The target was the laminin G-like domain of human thrombospondin-2.

Target sequence: GHQDKDTTFDLFSISNINRKTIGAKQFRGPDPGVPAYRFVRFDYIPPVNADDLSKITKIMRQKEGFFLTAQLKQDGKSRGTLLALEGPGLSQRQFEIVSNGPADTLDLTYWIDGTRHVVSLEDVGLADSQWKNVTVQVAGETYSLHVGCDLIDSFALDEPFYEHLQAEKSRMYVAKGSARESHFRGLLQNVHLVFEN

Starting minibinder: MARRRRHGLSPRERKLFVFLRKAFKQVRKLRERGRLDEDSPLFQRFKALSADFANGGSSSEAAQRELAEAGEALGRESFADDGSASDFTVDLDF

Predicted starting complex, target first:
Amino acid sequence: GHQDKDTTFDLFSISNINRKTIGAKQFRGPDPGVPAYRFVRFDYIPPVNADDLSKITKIMRQKEGFFLTAQLKQDGKSRGTLLALEGPGLSQRQFEIVSNGPADTLDLTYWIDGTRHVVSLEDVGLADSQWKNVTVQVAGETYSLHVGCDLIDSFALDEPFYEHLQAEKSRMYVAKGSARESHFRGLLQNVHLVFEN
Amino acid sequence: MARRRRHGLSPRERKLFVFLRKAFKQVRKLRERGRLDEDSPLFQRFKALSADFANGGSSSEAAQRELAEAGEALGRESFADDGSASDFTVDLDF
Repeated sequence: GHQDKDTTFDLFSISNINRKTIGAKQFRGPDPGVPAYRFVRFDYIPPVNADDLSKITKIMRQKEGFFLTAQLKQDGKSRGTLLALEGPGLSQRQFEIVSNGPADTLDLTYWIDGTRHVVSLEDVGLADSQWKNVTVQVAGETYSLHVGCDLIDSFALDEPFYEHLQAEKSRMYVAKGSARESHFRGLLQNVHLVFEN
Repeated sequence: MARRRRHGLSPRERKLFVFLRKAFKQVRKLRERGRLDEDSPLFQRFKALSADFANGGSSSEAAQRELAEAGEALGRESFADDGSASDFTVDLDF
């Protein structure tokens, strides 16, 4: 492929999410150069393409982490998934990041050999219907949230999970997870996976 | 390149994460009330050291002590009046 130097992956681009995507409505966001999207249907959000998923999981293992960056406007008190990696089994999950408005948390759930681990960042203030520049860092043994330049919360993982990540027969989704009605409620713009060079 | 391939965090590092969570909650409360001096040298030093720690850059014993001391200084001087100063202390044995 022609993208072997990428340290940044545009999640909408590599999921082929655009103005023609069923269930995605286009809006203006704070960055006028790119569209913002609202997803009104859970069942039409396509996964990241297989080639890019393979690259992403390999880099996640090599770098032992990733950054998820976005401009988001989350509907007040809503709950929705920002990023999920599922599979290889139909009911199997590898990790997911959920912004839980009712609890005011940003929840990272990951599975190692079938055992579920949860690390929640608290008092995150995301689901208040205001645009925010969000950086979610999962790196080494830590899980952190920045809004703008401000570190909001940071906490330790029970243990790193990166070596267990796999692309084969797996599916990565931006803005939804495996559960019905898990789609992110609000607007998303400039949603990227970023890796340190 | 094996820096982050080691086993998990030490007990001292885990104590620091719990400590930072408490401290950040109090910082956010003061910011919401408009009582946080964002330009103070104490706050700027605490912010820089906590970010370095959260990013894995402050793993030495000396760096961990410096973070704990910066937090304690911040709590004593910036948060004493609201009863939150104790949230800015952490016992780092060893």

All structures and outcomes here were computed, not measured in an experiment.

The first step was His7Arg, in a binder loop. The starting design had no reliable placement on the target, so His7 had no assignable partners. Modeling suggested that the mutation left binding just as poor. The variant could not be placed either, and the start remained the working design.

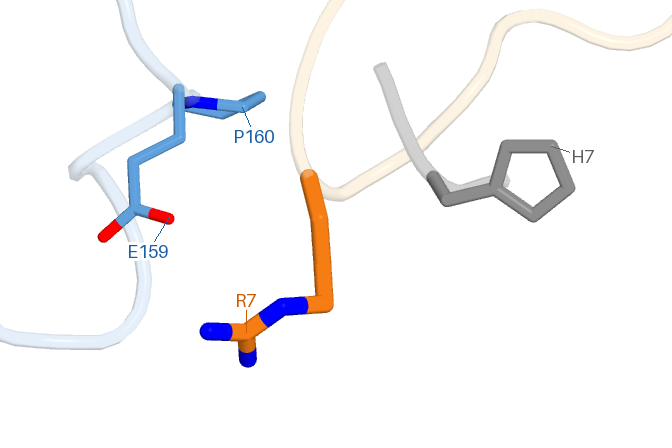
His7Arg, with the old side chain in gray, the new one in orange, and target residues Glu159 and Pro160 in blue. Throughout, dashed lines are the polar contacts of just the one model drawn; a bond that most other predictions lack is treated as absent in the text.

Next, His7Tyr was examined with Arg14Lys, in the binder's first helix, again without known contacts. Predicted binding was unaffected, no clear docking emerged, and both were dropped.

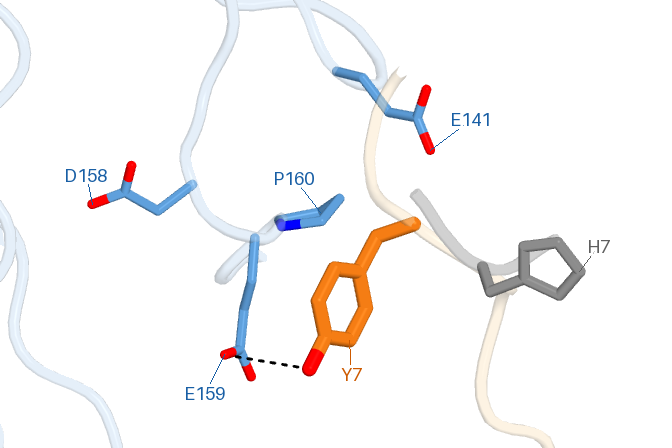
His7Tyr with target residues Glu141, Asp158, Glu159 and Pro160.

A binder with the loop mutations Arg4His and His7Ile was expected to bind as poorly as the start. Its position on the target stayed uncertain, and neither was kept.

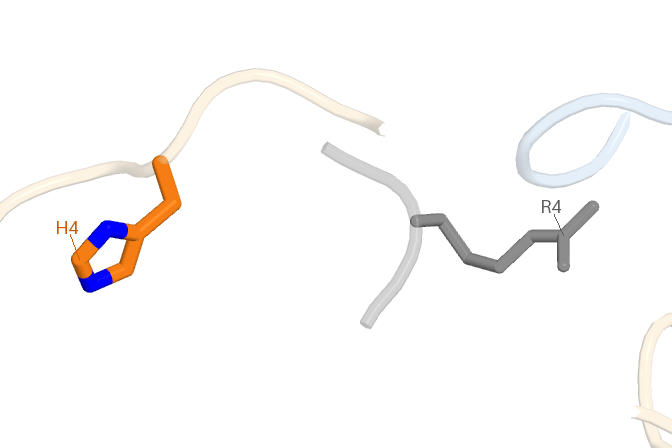
Arg4His, with the old binder overlaid on the new pose and no target residue near enough to draw.

Ala51Ser and Ala54Val changed two small residues in the second helix of the still unplaced binder. Predicted affinity increased greatly, and this became the working design. Ser51 hydrogen-bonded to the target's His146, while Val54 rested against the target's Leu151 and Ser154 and made a backbone hydrogen bond to its Gln137. A small polar group beside a compact hydrophobic one probably suited these strands, though neither mutation was tested alone.

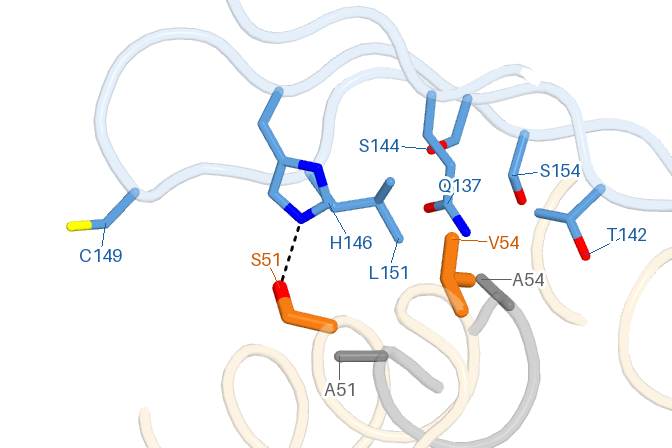
Ala51Ser and Ala54Val with target residues including Gln137, His146, Leu151 and Ser154.

Ala2His altered a loop residue with no lasting target contact, and Val54Gln replaced the valine lying on the target's Leu151 and Ser154. With both, the complex was predicted to form far less readily, so the working design stood. The binder no longer docked convincingly. A longer, polar side chain may have been a poor partner for Leu151, although an effect of His2 could not be excluded.

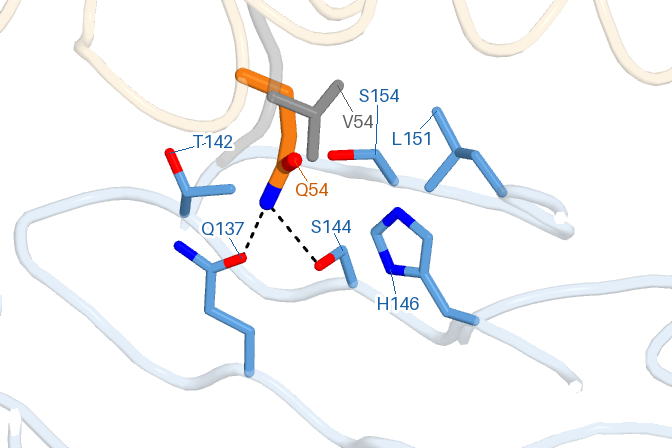
Val54Gln with target residues including Gln137, Leu151 and Ser154.

Gly8Arg and Phe24Leu came next. The binder's loop residue Gly8 had grazed the target's Glu141, and Phe24, in the first helix, had leaned on the target's Leu151. The binder bearing both slightly outperformed the working design in the predictions and replaced it. Arg8 formed a salt bridge with Glu141, while Leu24 kept Leu151 and also reached the target's Asp153. Elsewhere, binder Arg31 paired with target Asp150. Better charge matching, a better fit of leucine, or both could explain the small gain.

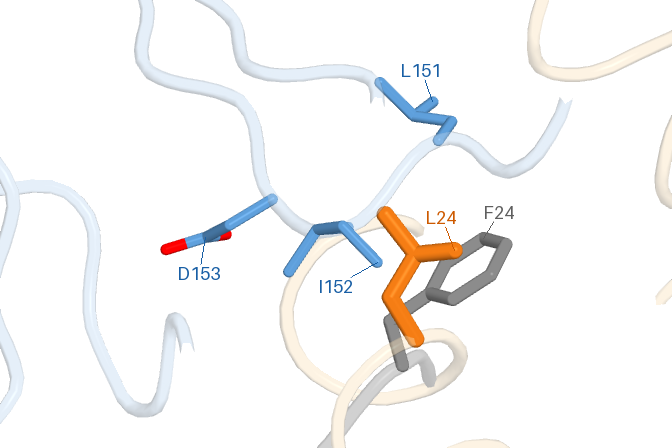
Phe24Leu with target residues Leu151, Ile152 and Asp153.

Glu32Arg changed a first-helix residue without a steady partner, and Asn55Thr a second-helix residue that brushed the target's Gln137 and His146. The modeled complex suggested tighter binding, and both were carried forward. Arg32 still lacked a partner and Thr55 made only glancing contacts, but binder Arg21 and Arg28 gained packing against target Asp153 and Ile152, respectively. Extra positive charge may have suited this acidic surface, though the mutated residues' own contacts explained little.

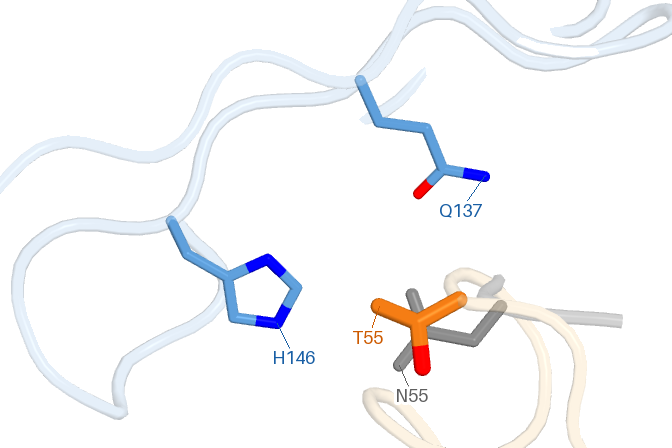
Asn55Thr with target residues Gln137 and His146.

His7Arg was then examined again, now with Thr55Ser. His7 had lain against the target's Glu64, and Thr55 had skimmed the target's Gln137, His146 and Glu196. Computed binding was essentially unaffected, and neither was retained. Arg7 made a backbone hydrogen bond to Glu64, and neighboring binder arginines found new contacts, which perhaps counted for little on a flexible tail.

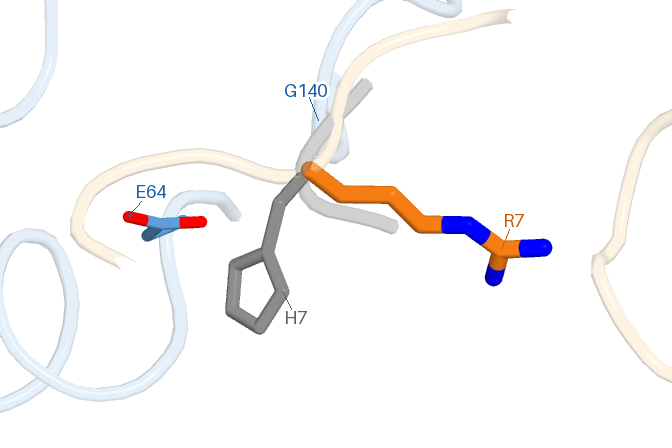
His7Arg with target residues Glu64 and Gly140.

Arg6Pro removed a loop arginine that had formed a salt bridge with the target's Glu196. This binder was expected to bind about as avidly as the working design, which stayed in place. Pro6 nestled against target Lys63, Glu64, Ala139 and Gly140, while binder Arg5 and Arg8 paired with Glu64. The tail seemed to have traded one set of contacts for another of similar worth.

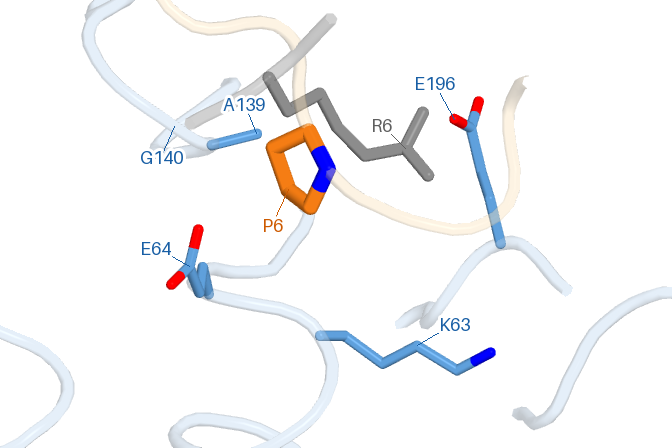
Arg6Pro with target residues Lys63, Glu64, Ala139, Gly140 and Glu196.

Arg14Trp replaced a first-helix arginine that had made salt bridges to the target's Glu141 and Asp158 and a hydrogen bond to its Leu157 backbone. Predicted affinity decreased, and the variant was set aside. Trp14 lay against target Phe155 and Ala156 but made none of those polar links. Aromatic packing apparently could not make up for losing a positive charge between acidic loops.

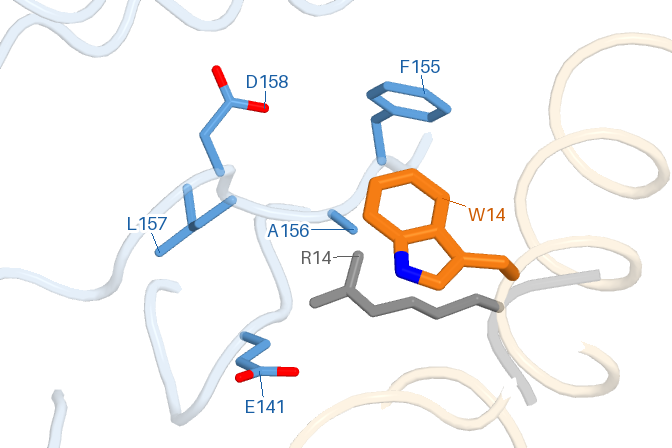
Arg14Trp with target residues Glu141, Phe155, Ala156, Leu157 and Asp158.

Arg4Ser was combined with Arg28Tyr. Arg4 had no consistent partner, whereas Arg28, in the first helix, had salt bridges to the target's Asp123 and Asp153 and a hydrogen bond to its Ile152 backbone. After these mutations, the modeled complex formed about as readily, and the working design was unchanged. Tyr28 packed against target Leu151 and Ile152 and hydrogen-bonded to the Leu151 backbone, while Ser4 made a backbone hydrogen bond to target Glu64. These and other new tail contacts may have offset the lost salt bridges.

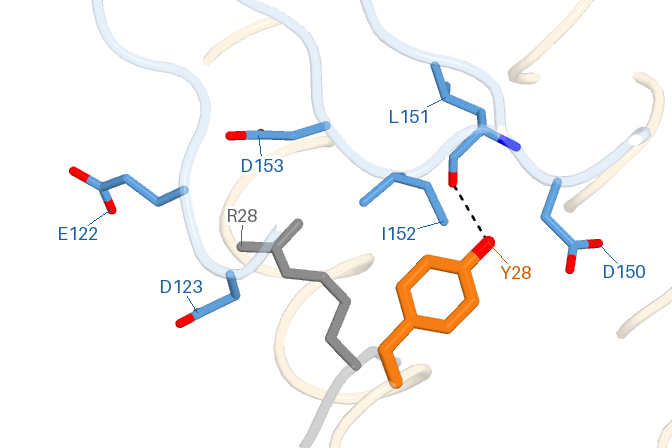
Arg28Tyr with target residues including Asp123, Leu151, Ile152 and Asp153.

The following step joined Phe17Tyr with Val54Phe. Phe17, in the first helix, had covered the target's Thr142, Ser154, Phe155 and Ala156, while Val54 had engaged its Leu151 and Gln137. The binder bearing both fell far short of the working design in predicted binding and was discarded. Tyr17 kept its packing and added hydrogen bonds to Ser154 and the Phe155 backbone. Phe54 touched Leu151 and Ser154 but lost the backbone bond to Gln137, and binder Leu9 and Arg14 also lost contacts. The added bulk may have shifted the binder out of its fit.

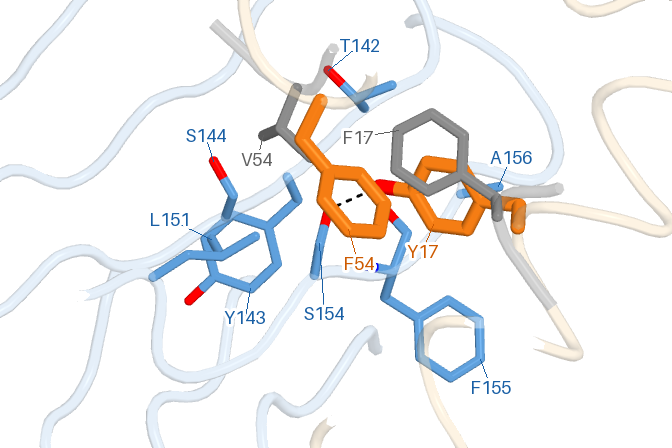
Phe17Tyr and Val54Phe with target residues including Thr142, Leu151, Ser154 and Phe155.

Phe17Tyr returned alongside Arg6Ser, changing the ring that covered target Thr142 and Ser154 through Ala156, and the arginine paired with target Glu196. The model suggested looser binding, so neither was adopted. Tyr17 hydrogen-bonded to Ser154 but no longer lay against Ala156, and Ser6 only grazed target Gly140 and Glu141. Tyrosine had now appeared in two weaker variants, hinting that its hydroxyl fitted poorly despite the hydrogen bonding, though it was never tested alone.

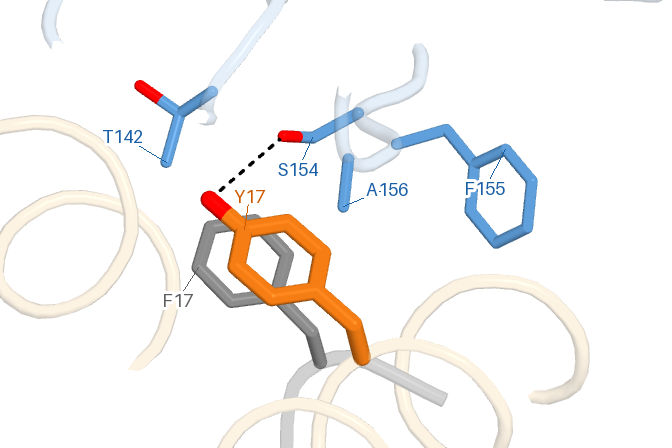
Phe17Tyr with target residues Thr142, Ser154, Phe155 and Ala156.

Lys47Phe was examined by itself. This second-helix lysine had run along the target's Cys149 and Asp150, forming a salt bridge with the latter. Predicted binding was diminished, and lysine stayed. Phe47 scarcely reached target Asp150 and Leu151, so the mutation probably gave up a charge pair without useful packing in return.

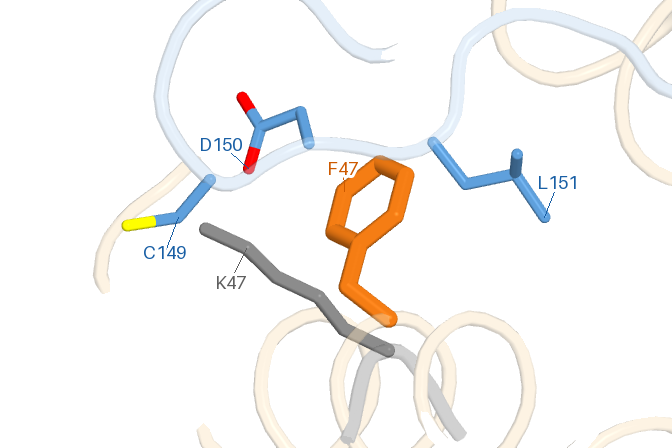
Lys47Phe with target residues Cys149, Asp150 and Leu151.

Ser78Gln changed a third-helix residue with no persistent target contact. The resulting binder was expected to bind slightly more avidly and became the working design. Gln78 had no regular partner either, and the small packing shifts at binder Arg21 and Arg28 offered no clear explanation.

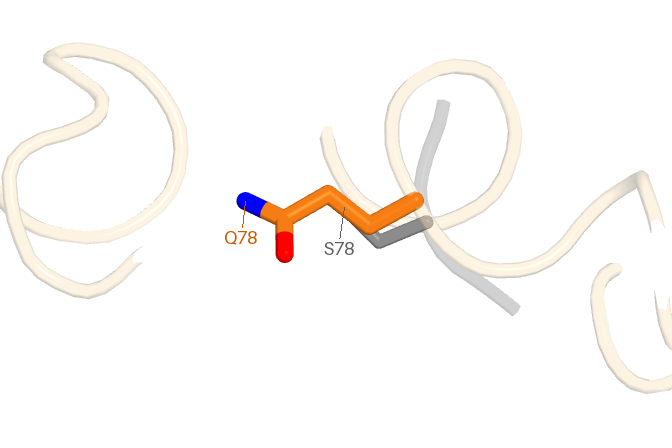
Ser78Gln, with no target residue near enough to draw.

His7Gln and Ser50Ala replaced a histidine that had packed against and hydrogen-bonded to the target's Glu64, and a second-helix serine that had brushed its Leu151. Predicted affinity roughly matched that of the working design, and both were left behind. Gln7 lost steady contact with the target and Ala50 remained marginal, but binder Arg5 formed a salt bridge with Glu64, possibly compensating.

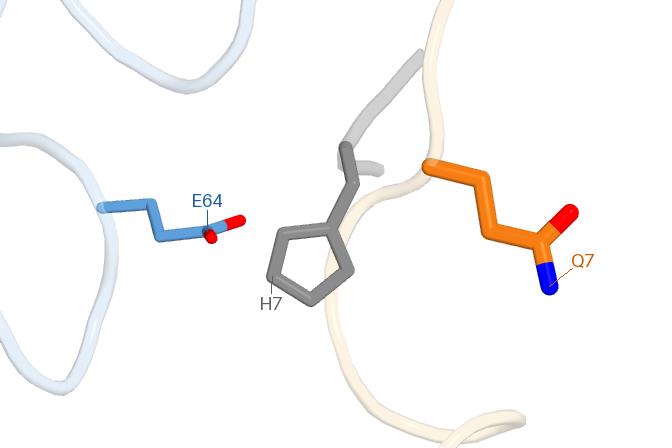
His7Gln with target residue Glu64.

The best design overall carried Gly8Arg, Phe24Leu, Glu32Arg, Ala51Ser, Ala54Val, Asn55Thr and Ser78Gln. It had a confidently modeled interface and was predicted to bind far better than the start.

Final sequence: MARRRRHRLSPRERKLFVFLRKALKQVRKLRRRGRLDEDSPLFQRFKALSSDFVTGGSSSEAAQRELAEAGEALGREQFADDGSASDFTVDLDF

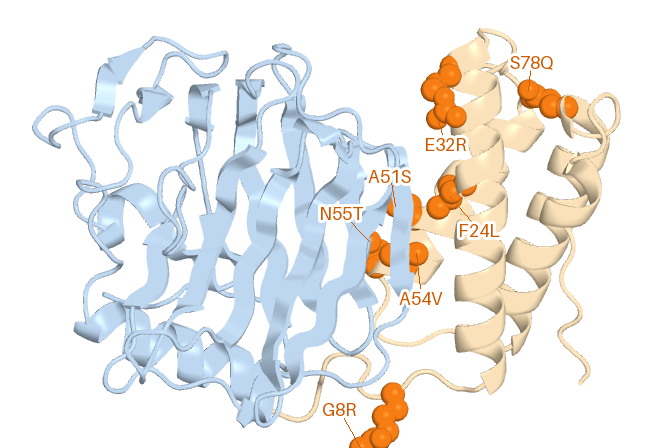
The whole final complex, with the target in pale blue, the binder in pale orange, and side chains that differ from the start as orange spheres.

The predictions favored a binder that laid two helices across the target's strands. On the second helix, serine at 51 and valine at 54 together brought the large gain, offering a hydrogen bond to target His146 and compact packing against target Leu151. On the first, phenylalanine at 17 and leucine at 24 supplied hydrophobic contact. Around this core, the models favored positive side chains facing the target's acids: Arg14 at Glu141, Lys47 at Asp150, Arg21 at Asp153 and Arg28 at Asp123, although a variant with tyrosine at 28 did about as well. The binder's tail at positions 4 to 7 appeared comparatively tolerant.

The predictions argued against trading binder Arg14 or Lys47 for aromatic residues and, less directly because they came in pairs, against glutamine or phenylalanine at 54 and tyrosine at 17. They favored keeping the central side chains closely fitted and the surrounding ones positively charged.